# Fitting a nanobody to UDP-N-acetylglucosamine kinase

A surface that mixes hydrocarbon with charge poses a double problem: a binder must cover the nonpolar side chains closely while leaving each polar group either a partner or access to water. This site on UDP-N-acetylglucosamine kinase, from a bacterium of the Terrabacteria group, presented leucines, isoleucines and a phenylalanine alongside arginines, amides and hydroxyls.

Target sequence: MKNKGYEVQLALIATKPELSYLSTLIRYEELYILNPNQARATPKEHHDFIVNHLVDNTRQLEELAIFERIQIYQRDRSCVYDSKENTTSAAEVLQEYLFGKWSKVEEEMLKSGEERLKDLTNRNGC

Starting nanobody sequence: QVQLVESGGGLVQAGGSLRLSCAASGATLSNALMTWFRQAPGKEREFVAAVRWSSGSTTYLPSVKGRFTISRDNAKNTVYLQMSSLKPEDTAVYYCGGIFFGGEDAGLYLLYWGQGTQVTVSS

Folding the sequences together gives this model.
């Protein structure tokens, strides 16, 4: 979501919701280790609400032409959609990356992240 | 939840001025892009102006630049659209919109719309 002077642009990161929620838990535990008084967790209900509306909200914004450019990236910063180079819907690409088939890499990321979270929780005495 | 309530619309003669307000409740605006859109009868909804709450950065539809000013009031959680030198083609329902980005979840956001307020500019 960067603004280039007179243009309004949207940049999204498309990650499976389970991976993005897991990342929020890991960040909480990592912050807790460094500064327990400042660690806070994202409520799962809030995360799920946002995710469940993201595709429809993006479709609405596309139809309204509010952004002169919409880009979608993966976490590794690879660009998988750019409205100035693609004629397809950003919402449809987003839906595929959020809710489509899981790749082997994504499944390995989930397993690895769950192991990381478990390790962090044990260190924090939970 | 977040509510956006517009006010300030009405009937005005060409060349006149109006100030629209959009009061937000149910959330802080610190991570928001606040917008105005308009929709004239028989036309598609059209972007008018936006302000990024955090920086105060603004963007305008070219045909209204220099005539319209979007601004914010942090204390009142309110966005304004000051419209000057109004023309009959500015006649439309004006909608306030808010795009609220998640802090740590940079790729996520919520979208809210107000109910709209009618602006009619007579020739």
């Amino acid at each position: 979501m960067k603004n280039k002077g007179y243009e309004v642009q949207l940049a999204l990161i498309a990650t499976k919701p389970e991976l993005s929620y897991l990342s929020t838990l890991i960040r909480y535990e990592e912050l807790y280790i460094l500064n327990p008084n400042q660690a806070r967790a994202t409520p799962k209900e809030h995360h799920d609400f946002i995710v469940n509306h993201l595709v429809d909200n993006t479709r609405q914004l596309e139809e309204l032409a509010i952004f002169e450019r919409i880009q979608i990236y993966q976490r590794d910063r690879s660009c998988v959609y750019d409205s100035k180079e693609n004629t397809t819907s950003a919402a449809e690409v987003l839906q595929e990356y959020l809710f489509g088939k899981w790749s082997k890499v994504e499944e390995e990321m989930l397993k690895s992240g769950e192991e990381r979270l478990k390790d962090l929780t044990n260190r924090n005495g939970c | 939840q977040v509510q956006l309530v517009e006010s300030g619309g009405g009937l005005v003669q060409a060349g006149g001025s109006l100030r629209l307000s959009c009061a937000a409740s149910g959330a802080t605006l610190s991570n928001a892009l606040m917008t105005w859109f308009r929709q004239a009868p028989g036309k598609e909804r059209e972007f008018v102006a936006a302000v990024r709450w955090s920086s105060g950065s603004t963007t305008y539809l070219p045909s209204v630049k220099g005539r319209f000013t979007i601004s914010r009031d942090n204390a009142k959680n309110t966005v304004y659209l000051q419209m000057s030198s109004l023309k009959p083609e500015d006649t439309a329902v004006y909608y306030c919109g808010g795009i609220f980005f998640g802090g740590e979840d940079a790729g996520l956001y919520l979208l809210y719309w107000g109910q709209g307020t009618q602006v009619t500019v007579s020739s």

All structures and binding changes described here were computed, and none was measured in the laboratory. Residues are numbered sequentially along each chain, without an antibody numbering scheme. Each mutant was compared with the parent sequence, the best design up to that point.

## T59F/G107Y/Y109I

Binder T59, in the CDR2 loop, rested against target Y6 and V8. In CDR3, G107 grazed target L12, I13 and L54, while Y109 lay among target L12, L54, N57 and L61 and hydrogen-bonded to T58.

When it came to T59F/G107Y/Y109I, predicted binding got worse, and the parent sequence was kept. The complex could not be modelled reliably. Isoleucine lacks tyrosine's hydroxyl, and the new rings may have crowded the interface, but these effects could not be separated.

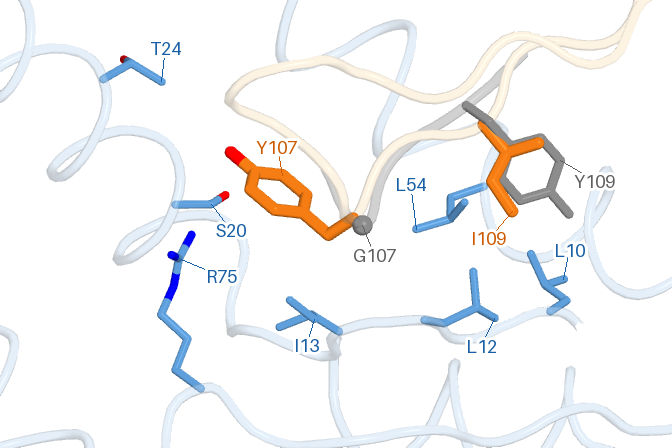
Y109I and G107Y are shown near target L12, I13 and L54, with old side chains gray, new ones orange and target residues blue. Throughout, dashed lines are the polar contacts of just the one model drawn; the text counts only contacts that most of the models share.

## L108Y

Binder L108, in CDR3, touched target I50 and V51.

In the modelled complex, L108Y was an affinity-enhancing change, and it was carried forward. Tyrosine kept those contacts, reached target S20, L54 and L98, and hydrogen-bonded to the backbone of T15. It probably filled the space better, pairing a broad nonpolar face with a polar tip.

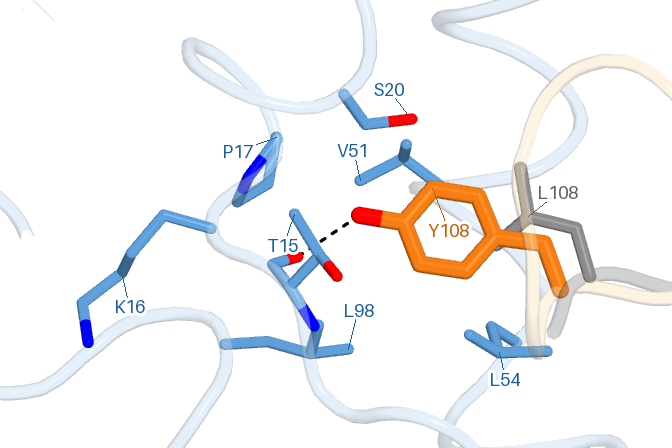
L108Y is shown with target T15, S20, V51, L54 and L98.

## D105G

Binder D105, in CDR3, formed a salt bridge with target R27.

What D105G did to predicted binding was essentially nothing, so aspartate stayed. Glycine made no persistent contact. The bridge may have been worth little because neighbouring binder E104 could also pair with that arginine.

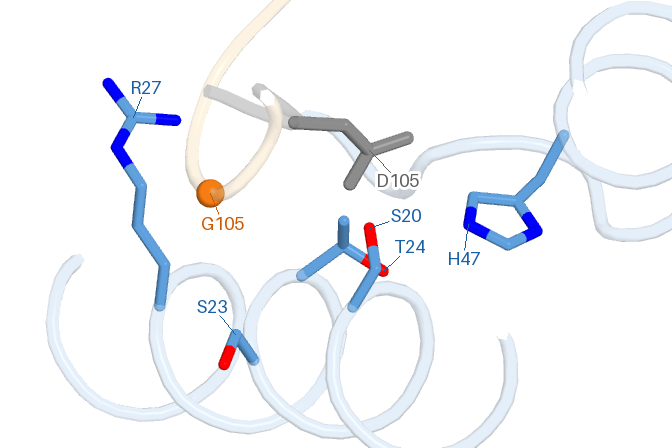
D105G is shown with target S20, S23, T24 and R27.

## L33Y/T35S/G107S/Y108W

In CDR1, binder L33 touched target F67, and T35 touched target I66. Binder G107 skimmed target L12 and I13, while Y108 lay between target T15 and the helix bearing L54.

This combination produced far weaker predicted binding and was discarded. No dependable arrangement of the complex emerged. Extra bulk at binder position 33, 107 or 108 could have spoiled the fit, although no single cause was isolated.

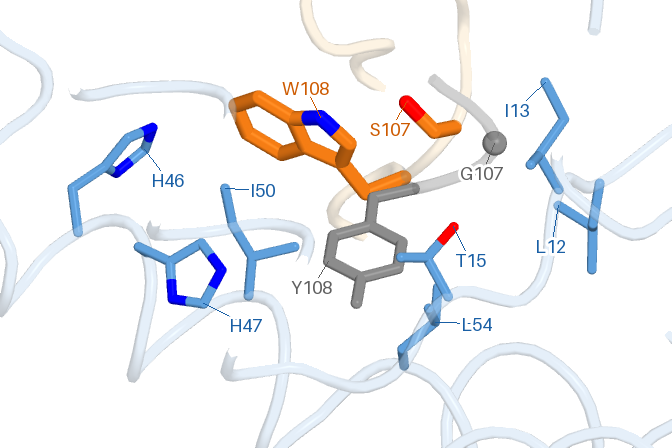
Y108W and G107S are shown with target L12, I13, T15, I50 and L54.

## L110M

Binder L110, in CDR3, lay against target F49 and I50.

The prediction was that L110M strengthened binding, and it entered the parent sequence. Methionine touched the same residues, while binder Y109 lost its packing against target T58. An unbranched, flexible side chain may have fitted the helix more comfortably, but the contacts did not explain the gain.

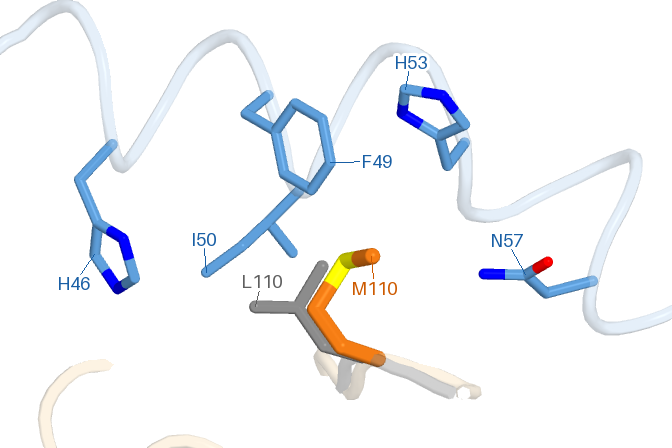
L110M is shown with target F49, I50 and H53.

## G103D/E104N/A106S

In CDR3, binder G103 and A106 had no lasting partners, whereas E104 held target R27 through a salt bridge and a backbone hydrogen bond.

For predicted binding, G103D/E104N/A106S was beneficial, and all three substitutions were retained. Neither D103 nor N104 made a steady contact, but S106 hydrogen-bonded to target R75 and paired backbone to backbone with target I13. Binder Y108 also gained a hydrogen bond to the I13 backbone while losing some packing. These polar contacts may have outweighed the lost bridge, though the credit belonged to the set.

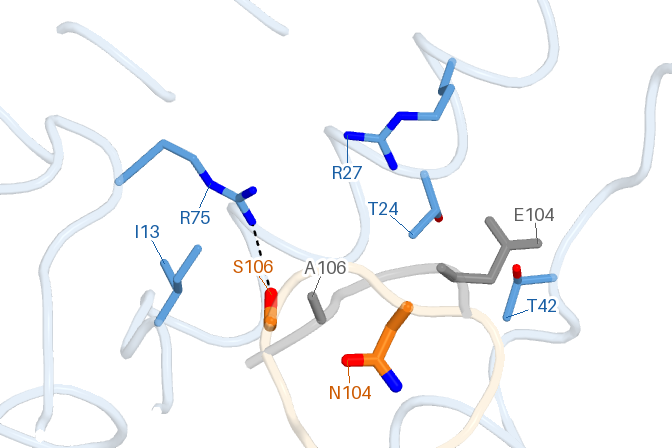
E104N and A106S are shown with target I13, R27 and R75.

## D105G beside N104

Binder D105 now formed salt bridges with target R27 and R75.

When it came to D105G in this setting, computed binding got worse, and aspartate again stayed. Glycine only brushed the target helix from S20 to R27, and binder S106 and Y108 lost their hydrogen bonds to target I13. With binder E104 gone, D105 had plausibly become more important for anchoring the loop.

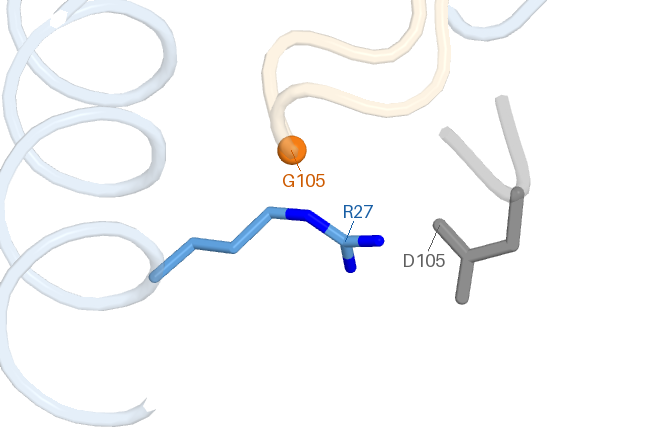
D105G is shown near target R27, with the old binder laid onto the new pose.

## D105G/Y108W/Y109H

Binder D105 paired with target R27 and R75. Binder Y108 hydrogen-bonded to the target backbone at I13 and T15, and Y109 to target T58.

For the modelled complex, D105G/Y108W/Y109H was a strongly affinity-reducing change and was dropped. The binder could not be placed with confidence. D105G alone had cost less, suggesting that replacing one or both tyrosines added to the damage.

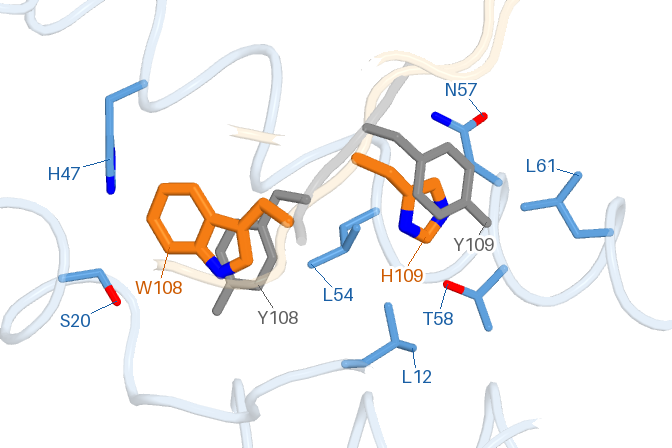
Y109H and Y108W are shown with target L12, S20, L54, T58 and L61.

## L111Q

Binder L111, in CDR3, sat against target N57, Q60 and L61.

What L111Q did to predicted binding was reduce it sharply, so leucine remained. No trustworthy pose was available to inspect. Although target N57 and Q60 have polar tips, their carbon stems and L61 probably offered a nonpolar seat, where an amide would shed water without compensation.

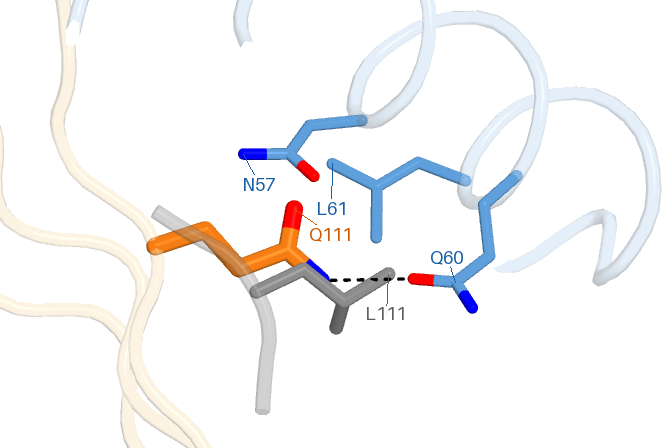
L111Q is shown with target N57, Q60 and L61.

## T28S/T35M/G102P/D105G

Binder T28 in CDR1 and G102 in CDR3 had no regular contact with the target. Binder T35 touched target I66, and D105 bridged target R27 and R75.

What these substitutions produced was tighter predicted binding, and the mutant became the parent sequence. The pose shifted. Binder S28 and P102 made no steady contacts, M35 grazed target I66, and the G105 backbone hydrogen-bonded to target R75. Binder R52 gained a hydrogen bond to the target Q9 backbone, while binder L33 and I99 picked up target F67 and L10, respectively. Some contacts disappeared, including the pairing of binder S106 with target I13.

Proline restricts a backbone and glycine frees it, so together they may have favored a different loop shape. No substitution could be credited alone.

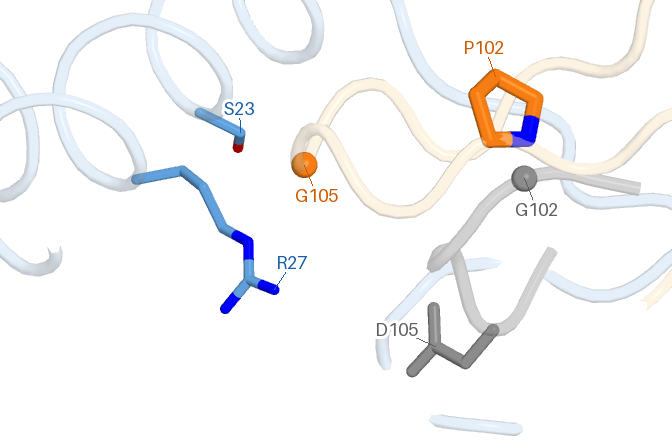
D105G and G102P are shown near target S23 and R27, with the old binder laid onto the new pose.

## N104Y

Binder N104 made only glancing contact with target S23, T24, R27 and T42.

The prediction was that N104Y weakened binding, and it was not kept. Tyrosine settled against target T24, T42 and H47, but the parent sequence's salt bridge from binder D103 to target R27 disappeared, as did contacts with target Y6 and L10. Accommodating the ring may have displaced more useful interactions.

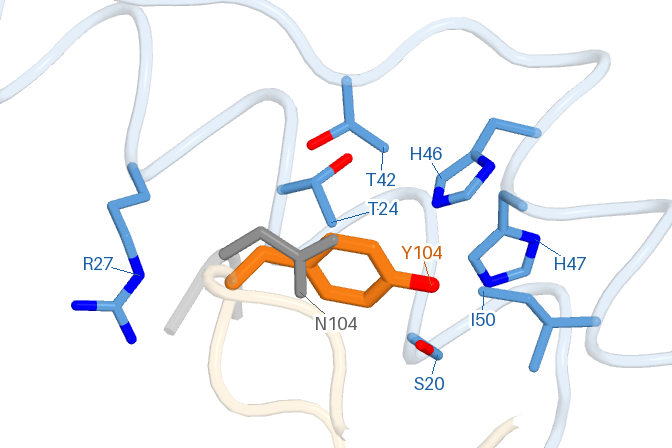
N104Y is shown with target T24, R27, T42 and H47.

## N104E/Y108F/Y109F

Binder N104 lay loosely near target R27, while binder Y108 and Y109 hydrogen-bonded to target T15 and T58, respectively.

For computed binding, N104E/Y108F/Y109F was severely detrimental, and the parent sequence stood. The pose moved, and glutamate found no stable partner. Both phenylalanines still packed against the target but lacked the tyrosines' hydrogen bonds. This suggested that at least one hydroxyl mattered, although the added charge could also have contributed.

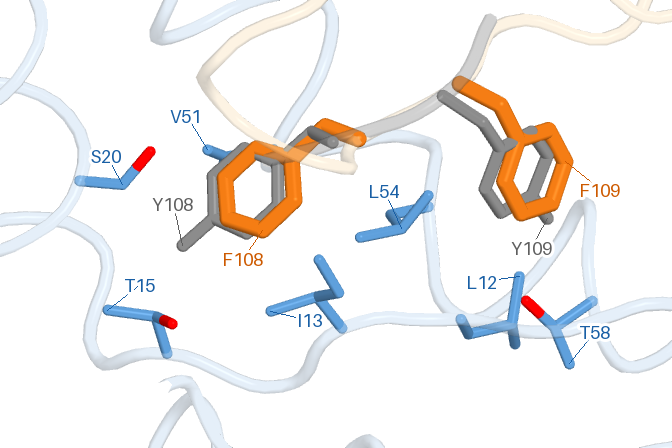
Y108F and Y109F are shown with target L12, T15, L54 and T58.

## L111R

Binder L111 still covered target N57, Q60 and L61.

When it came to L111R, predicted binding got far worse, and leucine was retained. The complex had no convincing geometry. Together with L111Q, this implied that the patch preferred hydrocarbon to either a neutral polar group or a positive charge.

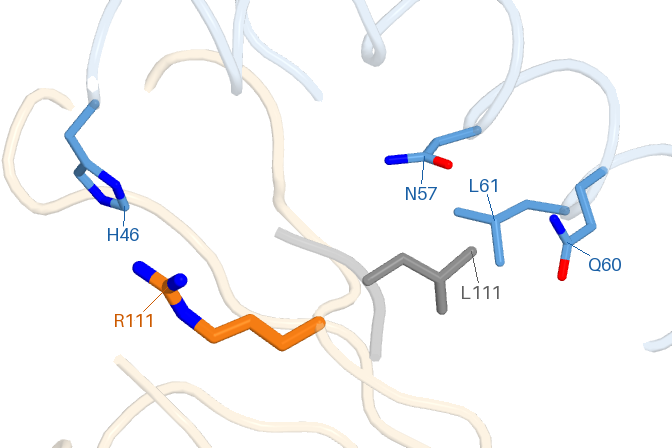
L111R is shown near target N57, Q60 and L61, with the mutant laid onto the earlier design's pose.

## Y108H

Binder Y108 hydrogen-bonded to the target T15 backbone and touched target T15, S20, H47, I50, V51 and L54.

In the modelled complex, Y108H was roughly affinity-neutral, so tyrosine stayed. Histidine touched target T15, S20 and L54 and hydrogen-bonded to S20, while binder Y109 gained a hydrogen bond to the target L54 backbone. These bonds may have offset the smaller ring's losses, and the bond to T15 appeared replaceable.

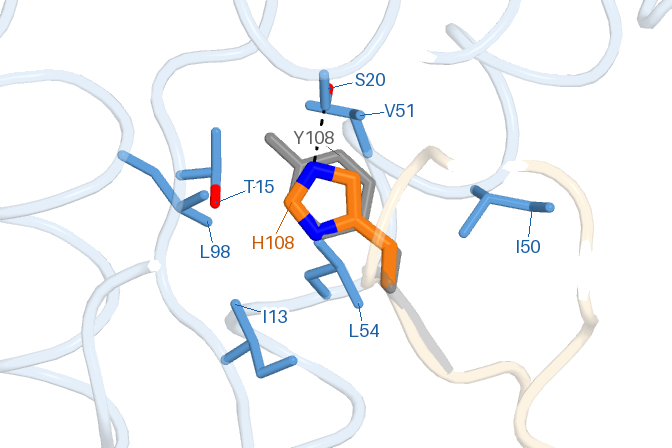
Y108H is shown with target T15, S20, V51 and L54.

## S106L

Binder S106 hydrogen-bonded through its backbone to target S20 and R75.

What S106L did to predicted binding was reduce it greatly, and it was rejected. Leucine touched target S20, but those hydrogen bonds vanished, along with the bonds from binder G105 to target R75 and binder R52 to target Q9. A bulky side chain probably kept the loop backbone from approaching closely.

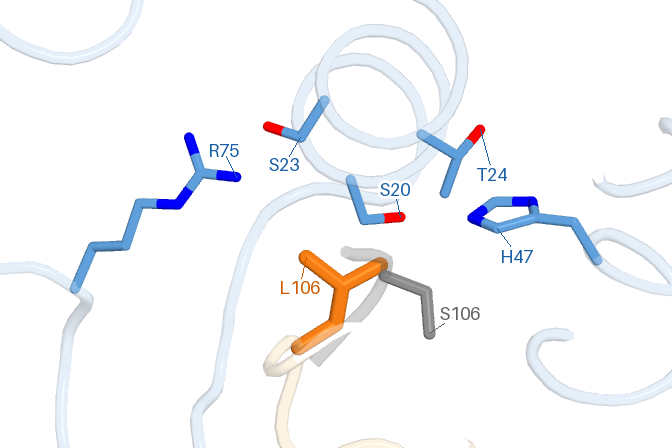
S106L is shown with target S20, T24 and R75.

## S106P/Y108H/Y109N

Binder S106 bonded to target S20 and R75, and binder Y108 to target T15. Binder Y109 bonded to target T58 amid several target leucines.

This combination produced much weaker computed binding and was set aside. The binder's placement was too uncertain to assign contacts. Because Y108H alone was tolerated, the likelier causes were proline constraining the backbone, asparagine failing to fill the space of Y109, or both.

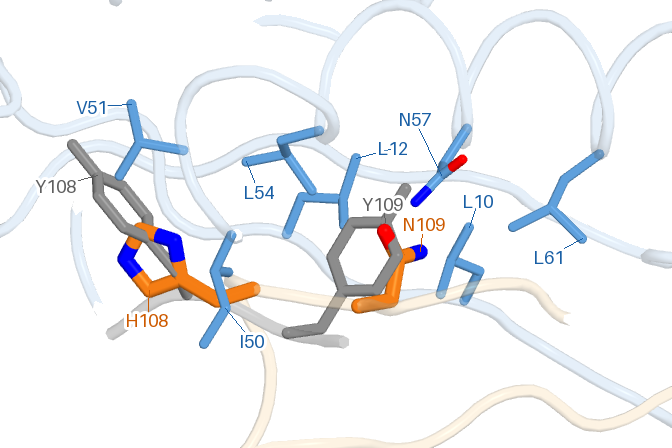
Y108H and Y109N are shown with target L12, V51, L54 and L61.

## G105D

Binder G105 hydrogen-bonded through its backbone to target R75.

The prediction was that G105D weakened binding, and glycine was kept. Aspartate preserved that bond, added a salt bridge to target R75 and touched R27. However, binder R52, I99 and Y108 lost contacts with target Q9, L10 and T15, respectively. Glycine had thus been neutral, harmful and helpful in different backgrounds, suggesting that the surrounding loop determined the value of a charge here.

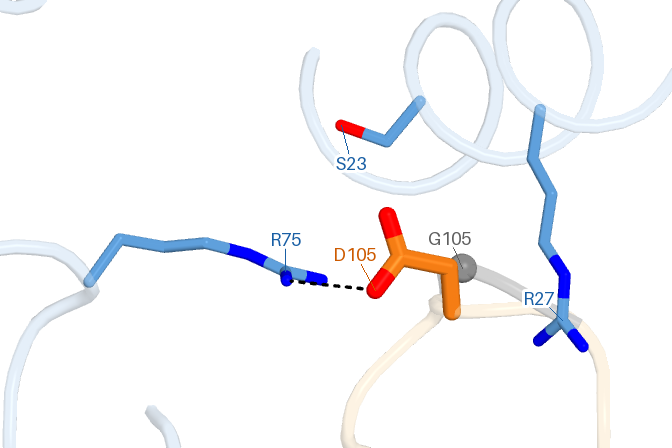
G105D is shown with target S23, R27 and R75.

## T28S/T35M/G102P/G103D/E104N/D105G/A106S/L108Y/L110M

The best design combined these nine substitutions. It was predicted to bind far better than the starting nanobody, and its interface was modelled with confidence.

Final sequence: QVQLVESGGGLVQAGGSLRLSCAASGASLSNALMMWFRQAPGKEREFVAAVRWSSGSTTYLPSVKGRFTISRDNAKNTVYLQMSSLKPEDTAVYYCGGIFFPDNGSGYYMLYWGQGTQVTVSS

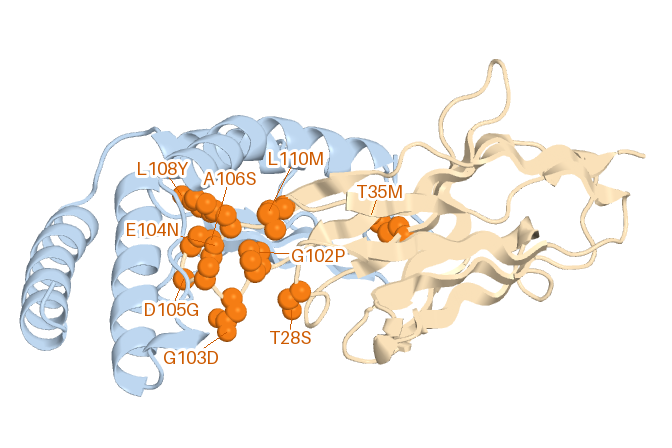
The whole final complex is shown with the target pale blue, the binder pale orange and the side chains that differ from the start as orange spheres.

## What the predictions favored

The predictions favored an interface carried mainly by CDR3. Binder position 108 suited a ring with a polar group, tyrosine or histidine, near target T15, S20 and L54. Tyrosine at 109 combined packing among leucines with hydrogen bonding to target T58. Every mutant replacing it fared worse, although none changed it alone. Methionine was preferred to leucine at 110, and leucine to polar residues at 111. Around this core, binder L33, F37, F47, T59, I99 and W113 covered the largely nonpolar target surface that included Y6, V8, L64, I66 and F67.

Near target S20, R27 and R75, the predictions favored small residues that let the binder backbone form hydrogen bonds: serine at 106 and, in the final loop, glycine at 105, with D103 supplying a negative charge. They disfavored bulky side chains at 104 or 106, polar or charged ones at 111, and local contacts gained at the expense of the wider fit.